Client: My target is a DUF866 domain-containing protein from Leishmaniinae: MPVFHAVMSVEESEGVERIVPVKNRAWGLRFECASCNEKSAGMMYVNQTEQHERDGGMHNFVSKCKLCKADITADVLSVPAGTGYYSAVEENPANVIAAFEVRGGRPVELEIDNQWMIVTAGGGLFEDVDLSQEWYDYDERSRATVSVAGVSVDFEKSKKK

My starting design is a 63-residue minibinder: NEDEAAVEFLKEQLERLKRMPKSRKKRFKPFALRLARRFMEEASPEVQEEILKLYAEIEEVIQ

Modelled complex:
């Protein structure tokens, strides 16, 4: 199974414990075709609540490479146990925020959008936070500024899942 | 007290804003102005005037 893990990095944060994807969010992905290496021009949206047929199978997402017409399919998978979020506080965190099975291509980019939840070190919660730019807010529980800056996501191919 | 803590916190945010790189000021300044407004709404009348001065100082920070 060609499984890819999305791994989040954050350049700077203040007062943050975790960054968690919103439940059942759509994932904006850019794909690179395995047959011809053509990258999609824009984001393709993969949602685990959707089902699309391709060649007698059901997938969360189906498409064809624009250049060579090879099939690309993607499915949202469960993340490894003990993952599914970015941790600012854990020692040696995996920071795997999502997992995908992608056939006929590979994911090369995740759209950073507003579908994030922030758990603060003071026990506060912010929903639907836009992390495509620097984010600042005030955590009333800790009476302190909280912030996140420089969010990026890289993909790692898994050999065991 | 709570009013004094709010004023001191806003002073700290103003100093942070002055020191920030220009690119970060773009996102931080609107946040700081919004925070000053929230604190003013909860403050006693004598403290409200001081918060208004801080709001004006934040608003004047350029870049």
């Amino acid at each position: 199974m060609p499984v890819f893990h999305a791994v989040m990095s954050v350049e700077e944060s203040e007062g943050v414990e975790r960054i968690v994807p919103v439940k059942n969010r759509a994932w904006g992905l850019r794909f690179e075709c395995a047959s011809c290496n053509e990258k999609s021009a824009g984001m393709m949206y993969v949602n685990q609540t959707e089902q699309h047929e391709r060649d007698g199978g059901m997938h969360n997402f189906v498409s064809k490479c624009k250049l060579c017409k090879a099939d690309i399919t993607a499915d949202v998978l469960s993340v490894p146990a003990g993952t599914g979020y970015y941790s600012a506080v854990e020692e040696n965190p995996a920071n795997v925020i999502a997992a995908f099975e992608v056939r006929g291509g590979r994911p090369v980019e995740l759209e950073i959008d507003n579908q994030w939840m922030i758990v603060t070190a003071g026990g506060g919660l912010f929903e639907d936070v836009d992390l495509s730019q620097e984010w600042y807010d005030y955590d009333e529980r800790s009476r302190a500024t909280v912030s996140v800056a420089g969010v990026s996501v890289d993909f790692e191919k898994s050999k065991k899942k | 007290n709570e009013d004094e803590a709010a004023v001191e916190f806003l002073k700290e945010q103003l100093e942070r804003l002055k020191r920030m790189p220009k690119s970060r000021k773009k996102r931080f300044k609107p946040f700081a102005l919004r925070l000053a407004r929230r604190f003013m709404e909860e403050a006693s009348p004598e403290v409200q005037e001081e918060i208004l001065k801080l709001y004006a100082e934040i608003e004047e920070v350029i870049q």

What is the site like?

Consultant: It is acidic and aromatic. The target's strands contribute E12, E14, Y136, D137, Y138, R143, A144 and T145, and its loops Q133, E134 and E140. The binder's first two helices face it. Every structure and binding effect here is computed from a predicted interface, not measured.

Client: The first mutant has A to R at position 6 and Q to E at position 13, in helix 1. A6 has no steady contact; Q13 hydrogen-bonds to target T145. Does this weaken or strengthen association?

Consultant: It strengthens it, in the prediction, and becomes the current lead. The binder shifts: R6 rests on target Y138 and forms a salt bridge with E140, while E13 hydrogen-bonds to Y136 and T145. Either edit could be responsible.

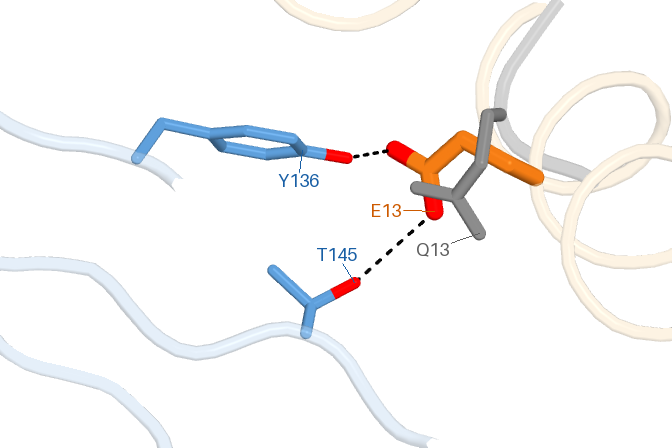
Q to E at position 13 near target Y136 and T145, with the old side chain gray, the new orange and target residues blue. In every panel, a dashed line is a polar contact in that particular model; the description keeps to bonds found in a majority of the models.

Client: Is P to E at position 30, a helix 2 residue without steady contact, worth synthesizing for tighter binding?

Consultant: Yes, likely: predicted binding improves, making this the current lead. E30 makes no steady contact either, but the binder repositions and its E2 pairs with target R143. Removing proline may steady the helix.

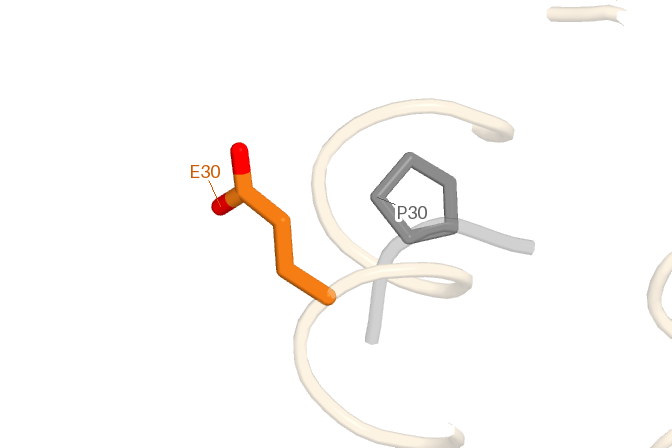
P to E at position 30, with no target residue close enough to draw.

Client: Predict the outcome of A to Q at position 5 with R to N at position 27. A5 grazes target R143; R27 hydrogen-bonds to Q133 and E134's backbone, and lies against Y136.

Consultant: Complex formation is predicted to be about unaffected, so the current lead stays. Q5 still only grazes. N27 keeps the backbone bond and the Y136 contact, which may suffice.

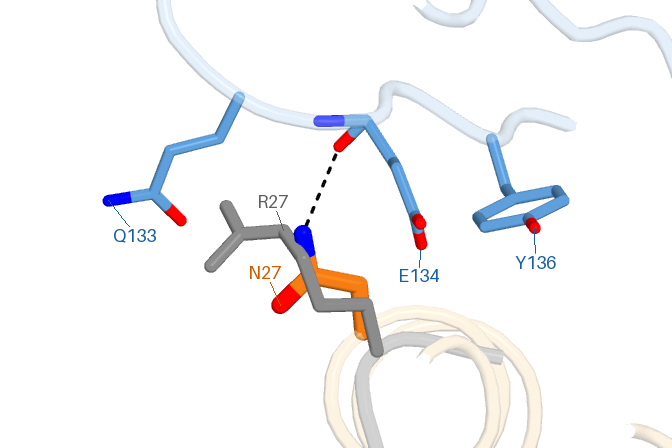
R to N at position 27, with target Q133, E134 and Y136.

Client: Tell me whether A to G at position 5, with F to R at position 28, binds better or worse. F28 rests on target Y136.

Consultant: Far worse, by prediction. G5's backbone bonds to target Y138. R28 still touches Y136 and pairs with target E14, but binder R16 loses that partner. The new charge may merely displace a salt bridge while sacrificing aromatic packing.

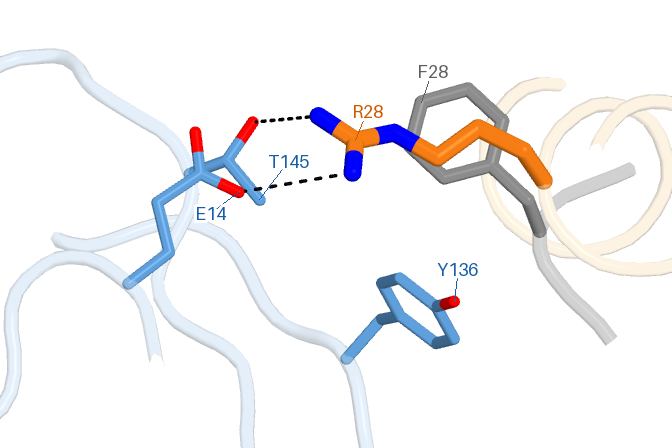
F to R at position 28, with target E14, Y136 and T145.

Client: Take F to L at position 9 and R to Y at position 27. F9 covers target Y138, A144 and T145. Is this worse than the current lead?

Consultant: Yes, it is predicted to be much worse. L9 reaches only Y138, and Y27 loses the bond to target E134's backbone. Either reduced coverage or the new ring could be responsible.

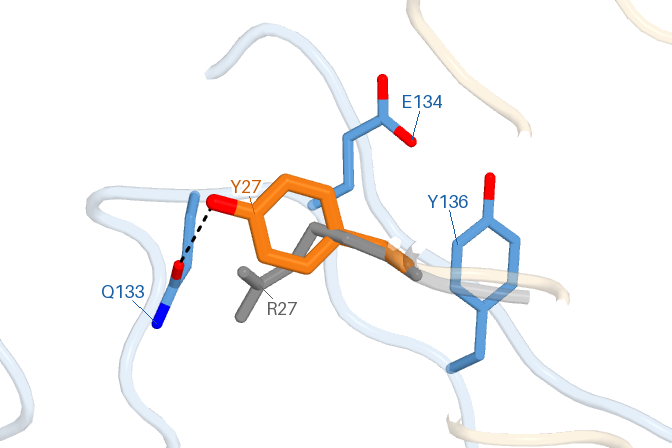
R to Y at position 27, with target Q133, E134 and Y136.

Client: Is R to E at position 24, with F to M at position 31, going to bind worse? R24 pairs with target E12; F31 spans Y136, D137, Y138 and T145.

Consultant: Yes, far worse in the model. The binder moves, E24 loses contact, and M31 touches just target E134 and Y136. Reversing a charge near an acid and removing a broad ring both plausibly hurt.

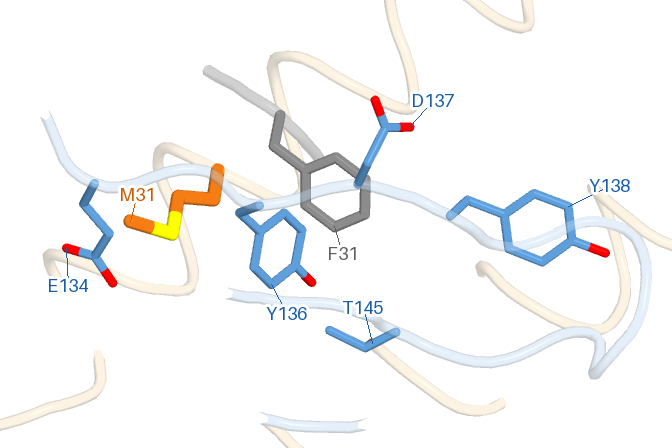
F to M at position 31, with target E134, Y136, D137, Y138 and T145.

Client: Does R to F at position 27 alone, replacing the arginine bonded to target Q133 and E134, weaken or strengthen association?

Consultant: It weakens predicted association greatly. F27 lies against target E134 and Y136 without hydrogen bonds, and binder E13 and R16 lose their bonds too. Since asparagine is tolerated, a bulky ring may disturb the fit.

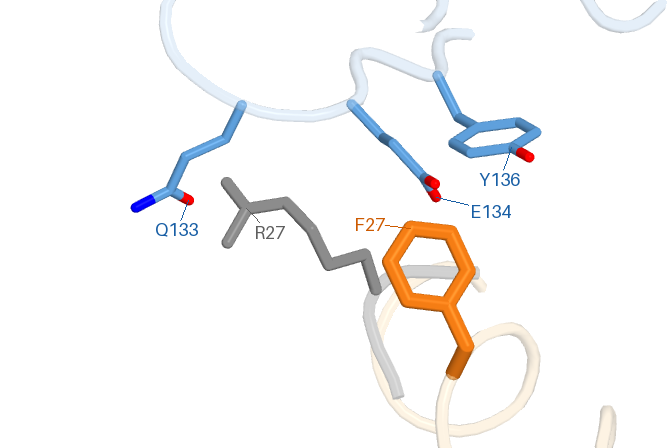
R to F at position 27, with target Q133, E134 and Y136.

Client: Is L to E at position 35, with R to K at position 38, worth making? L35 sits on target Y138; R38 pairs with E140.

Consultant: No, it is predicted to bind far worse. K38 keeps the salt bridge. E35 still touches Y138 but brings negative charge beside target D137, making repulsion the likelier cause.

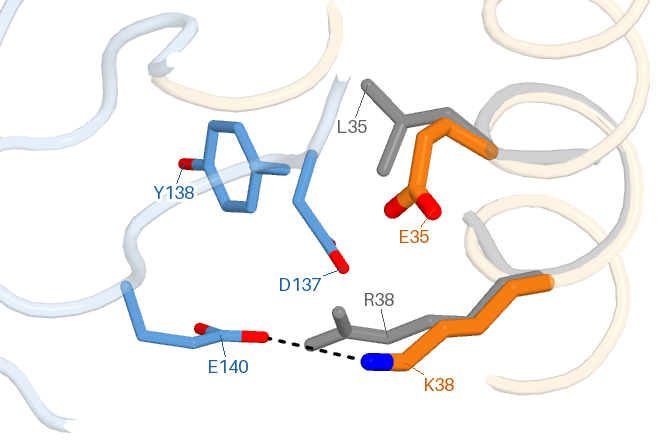
L to E at position 35 and R to K at position 38, with target D137, Y138 and E140.

Client: Predict the outcome of E to G at binder position 12, which lacks steady contact, with L to I at position 35, over target Y138.

Consultant: Complex formation is predicted to be favoured, and this becomes the current lead. G12 stays out of contact, I35 keeps Y138, and binder R34 gains a salt bridge with target D137. Shedding negative charge or reshaping the packing might help; the edits cannot be separated.

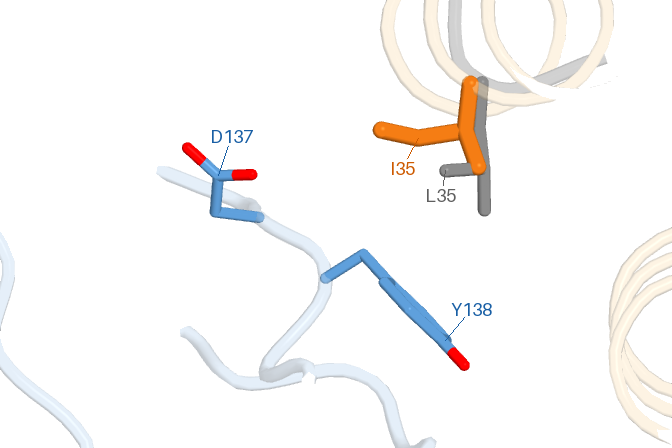
L to I at position 35, with target D137 and Y138.

Client: Better or worse with R to Q at position 6 and R to Y at position 24? These arginines pair with target E140 and E12, respectively.

Consultant: Worse, as modelled. Q6 loses contact and Y24 only brushes the target. Neutral side chains cannot form those salt bridges, which probably explains it.

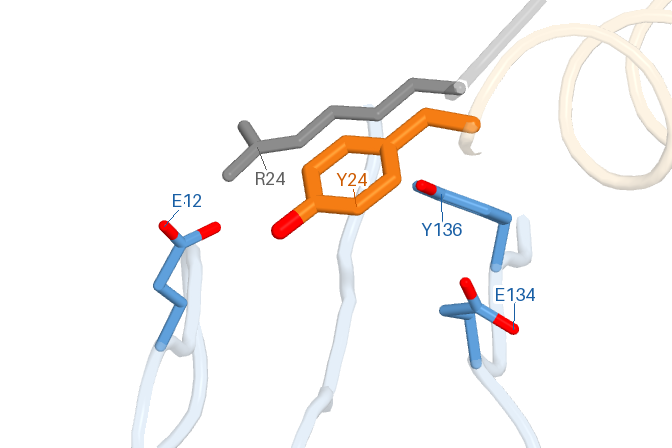
R to Y at position 24, with target E12, E134 and Y136.

Client: Is R to H at position 24, with F to W at position 28, worse than the current lead? The originals contact target E12 and Y136, respectively.

Consultant: Yes, the prediction is much worse. H24 loses contact. W28 reaches target Y136 and T145, but binder R27 loses its hydrogen bonds. The missing charge, the larger ring or both may be costly.

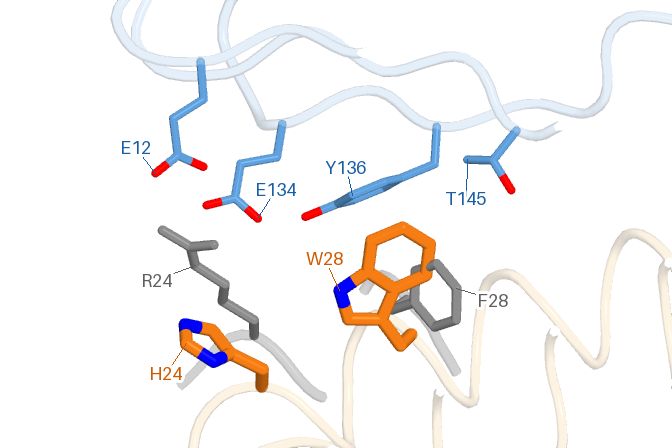
F to W at position 28 and R to H at position 24, with target E12, E134, Y136 and T145.

Client: F39, in helix 2, leans on target Y138. Is F to V at position 39 going to bind worse?

Consultant: Yes, predicted binding falls sharply. V39 makes no steady contact, and the other contacts hold. Valine seems too short to reach the tyrosine.

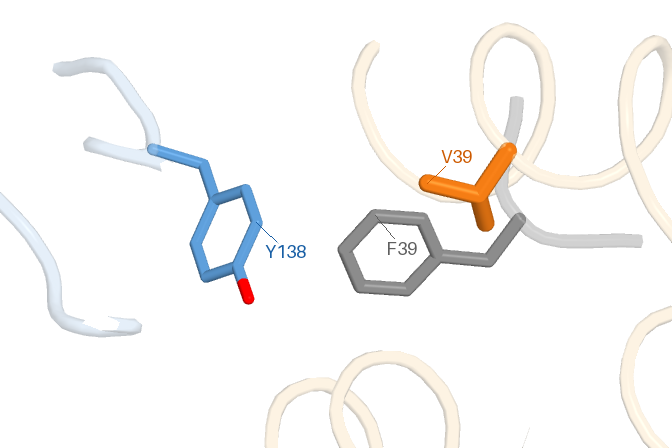
F to V at position 39, with target Y138.

Client: Does R to Y at position 6, with R to Q at position 16, weaken or strengthen association? They pair with target E140 and E14, respectively.

Consultant: It weakens it greatly in the model. Neither replacement holds a contact, again suggesting that this acidic surface wants positive partners.

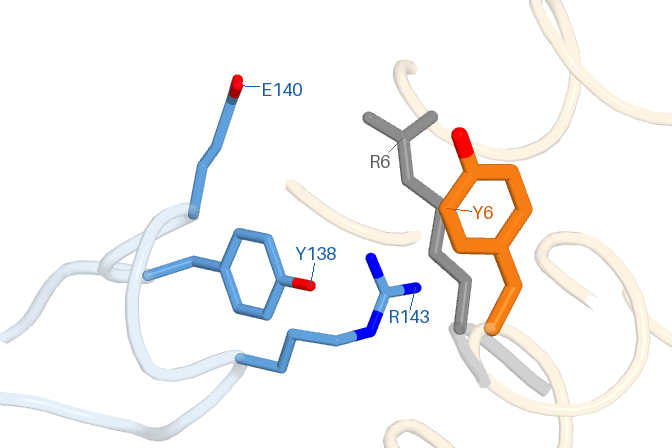
R to Y at position 6, with target Y138, E140 and R143.

Client: Is R to V at position 27 worth synthesizing? R27 still bonds to target Q133 and E134's backbone.

Consultant: Probably not; predicted binding looks unchanged. V27 nestles against target E134 and Y136 without hydrogen bonds. Those bonds therefore seem dispensable, and ring bulk better explains the earlier losses here.

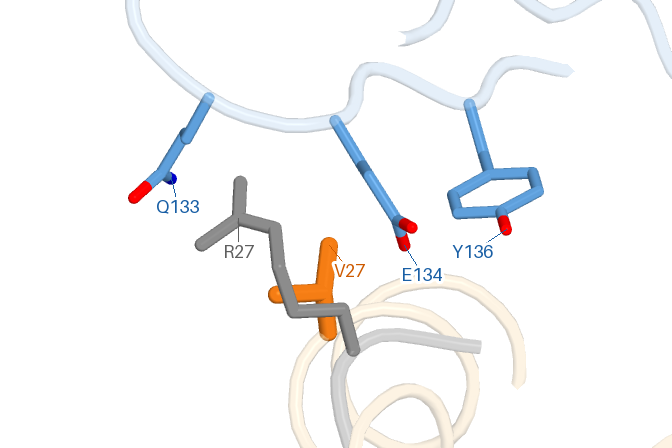
R to V at position 27, with target Q133, E134 and Y136.

Client: Predict the outcome of R to M at position 6 and R to T at position 24, replacing the partners of target E140 and E12.

Consultant: Complex formation is predicted to be disfavoured. M6 loses contact and T24 only skims target E134 and Y136. Different side chains give a similar loss, pointing toward the missing charges.

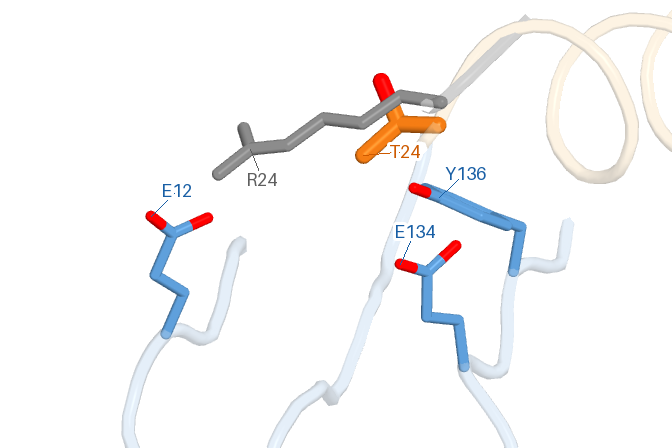
R to T at position 24, with target E12, E134 and Y136.

Client: Better or worse with A to F at position 5 and E to G at position 13? A5 now rests on target R143; E13 bonds to T145.

Consultant: Neither; modelled binding is about equal. F5 covers target Y138 and R143, while G13 loses contact and binder R6 loses its salt bridge. Gains may offset losses.

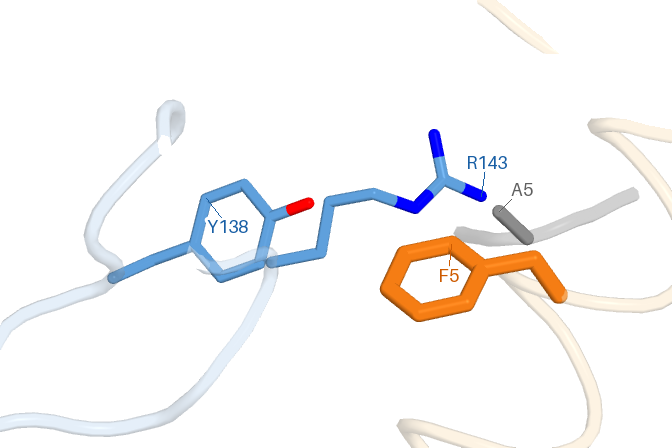
A to F at position 5, with target Y138 and R143.

Client: Is A to G at position 5 alone, beside target R143, worse than the current lead?

Consultant: No, it is predicted to be equivalent. G5 gives up that contact, which seems minor. This implicates R28 in the earlier mutant with both, although the lead has since changed.

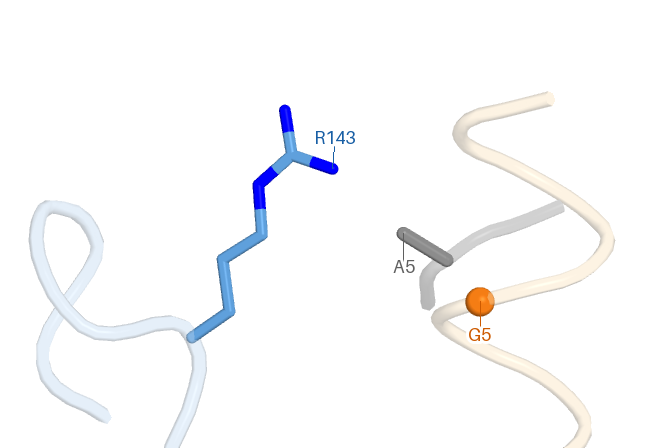
A to G at position 5, with target R143.

Client: Which design is best overall?

Consultant: The current lead, carrying R6, G12, E13, E30 and I35: NEDEARVEFLKGELERLKRMPKSRKKRFKEFALRIARRFMEEASPEVQEEILKLYAEIEEVIQ

It is predicted to bind far better than the start, with a confidently modelled interface.

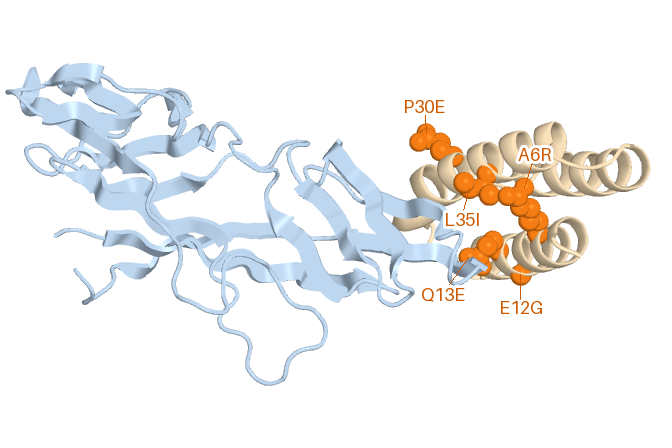
The final complex, target pale blue and binder pale orange, with changed side chains as orange spheres.

Client: What does this target want from a binder?

Consultant: The predictions favor hydrophobic cover around target Y136 and Y138: phenylalanines at binder positions 9, 28, 31 and 39, and isoleucine or leucine at 35. Of these, only F39 is isolated by a single edit. Around that core, they favor arginines at binder positions 6, 16, 24, 34 and 38, facing target E140, E14, E12, D137 and E140 again, though much of that evidence comes from paired edits, and 34 rests on contacts alone.

Binder position 30 prefers glutamate to proline, position 5 is permissive, and position 27 accepts arginine, asparagine or valine. The predictions argue against aromatic rings at 27, acids at 24 or 35, shrinking F39, and stripping positive charge from the rim.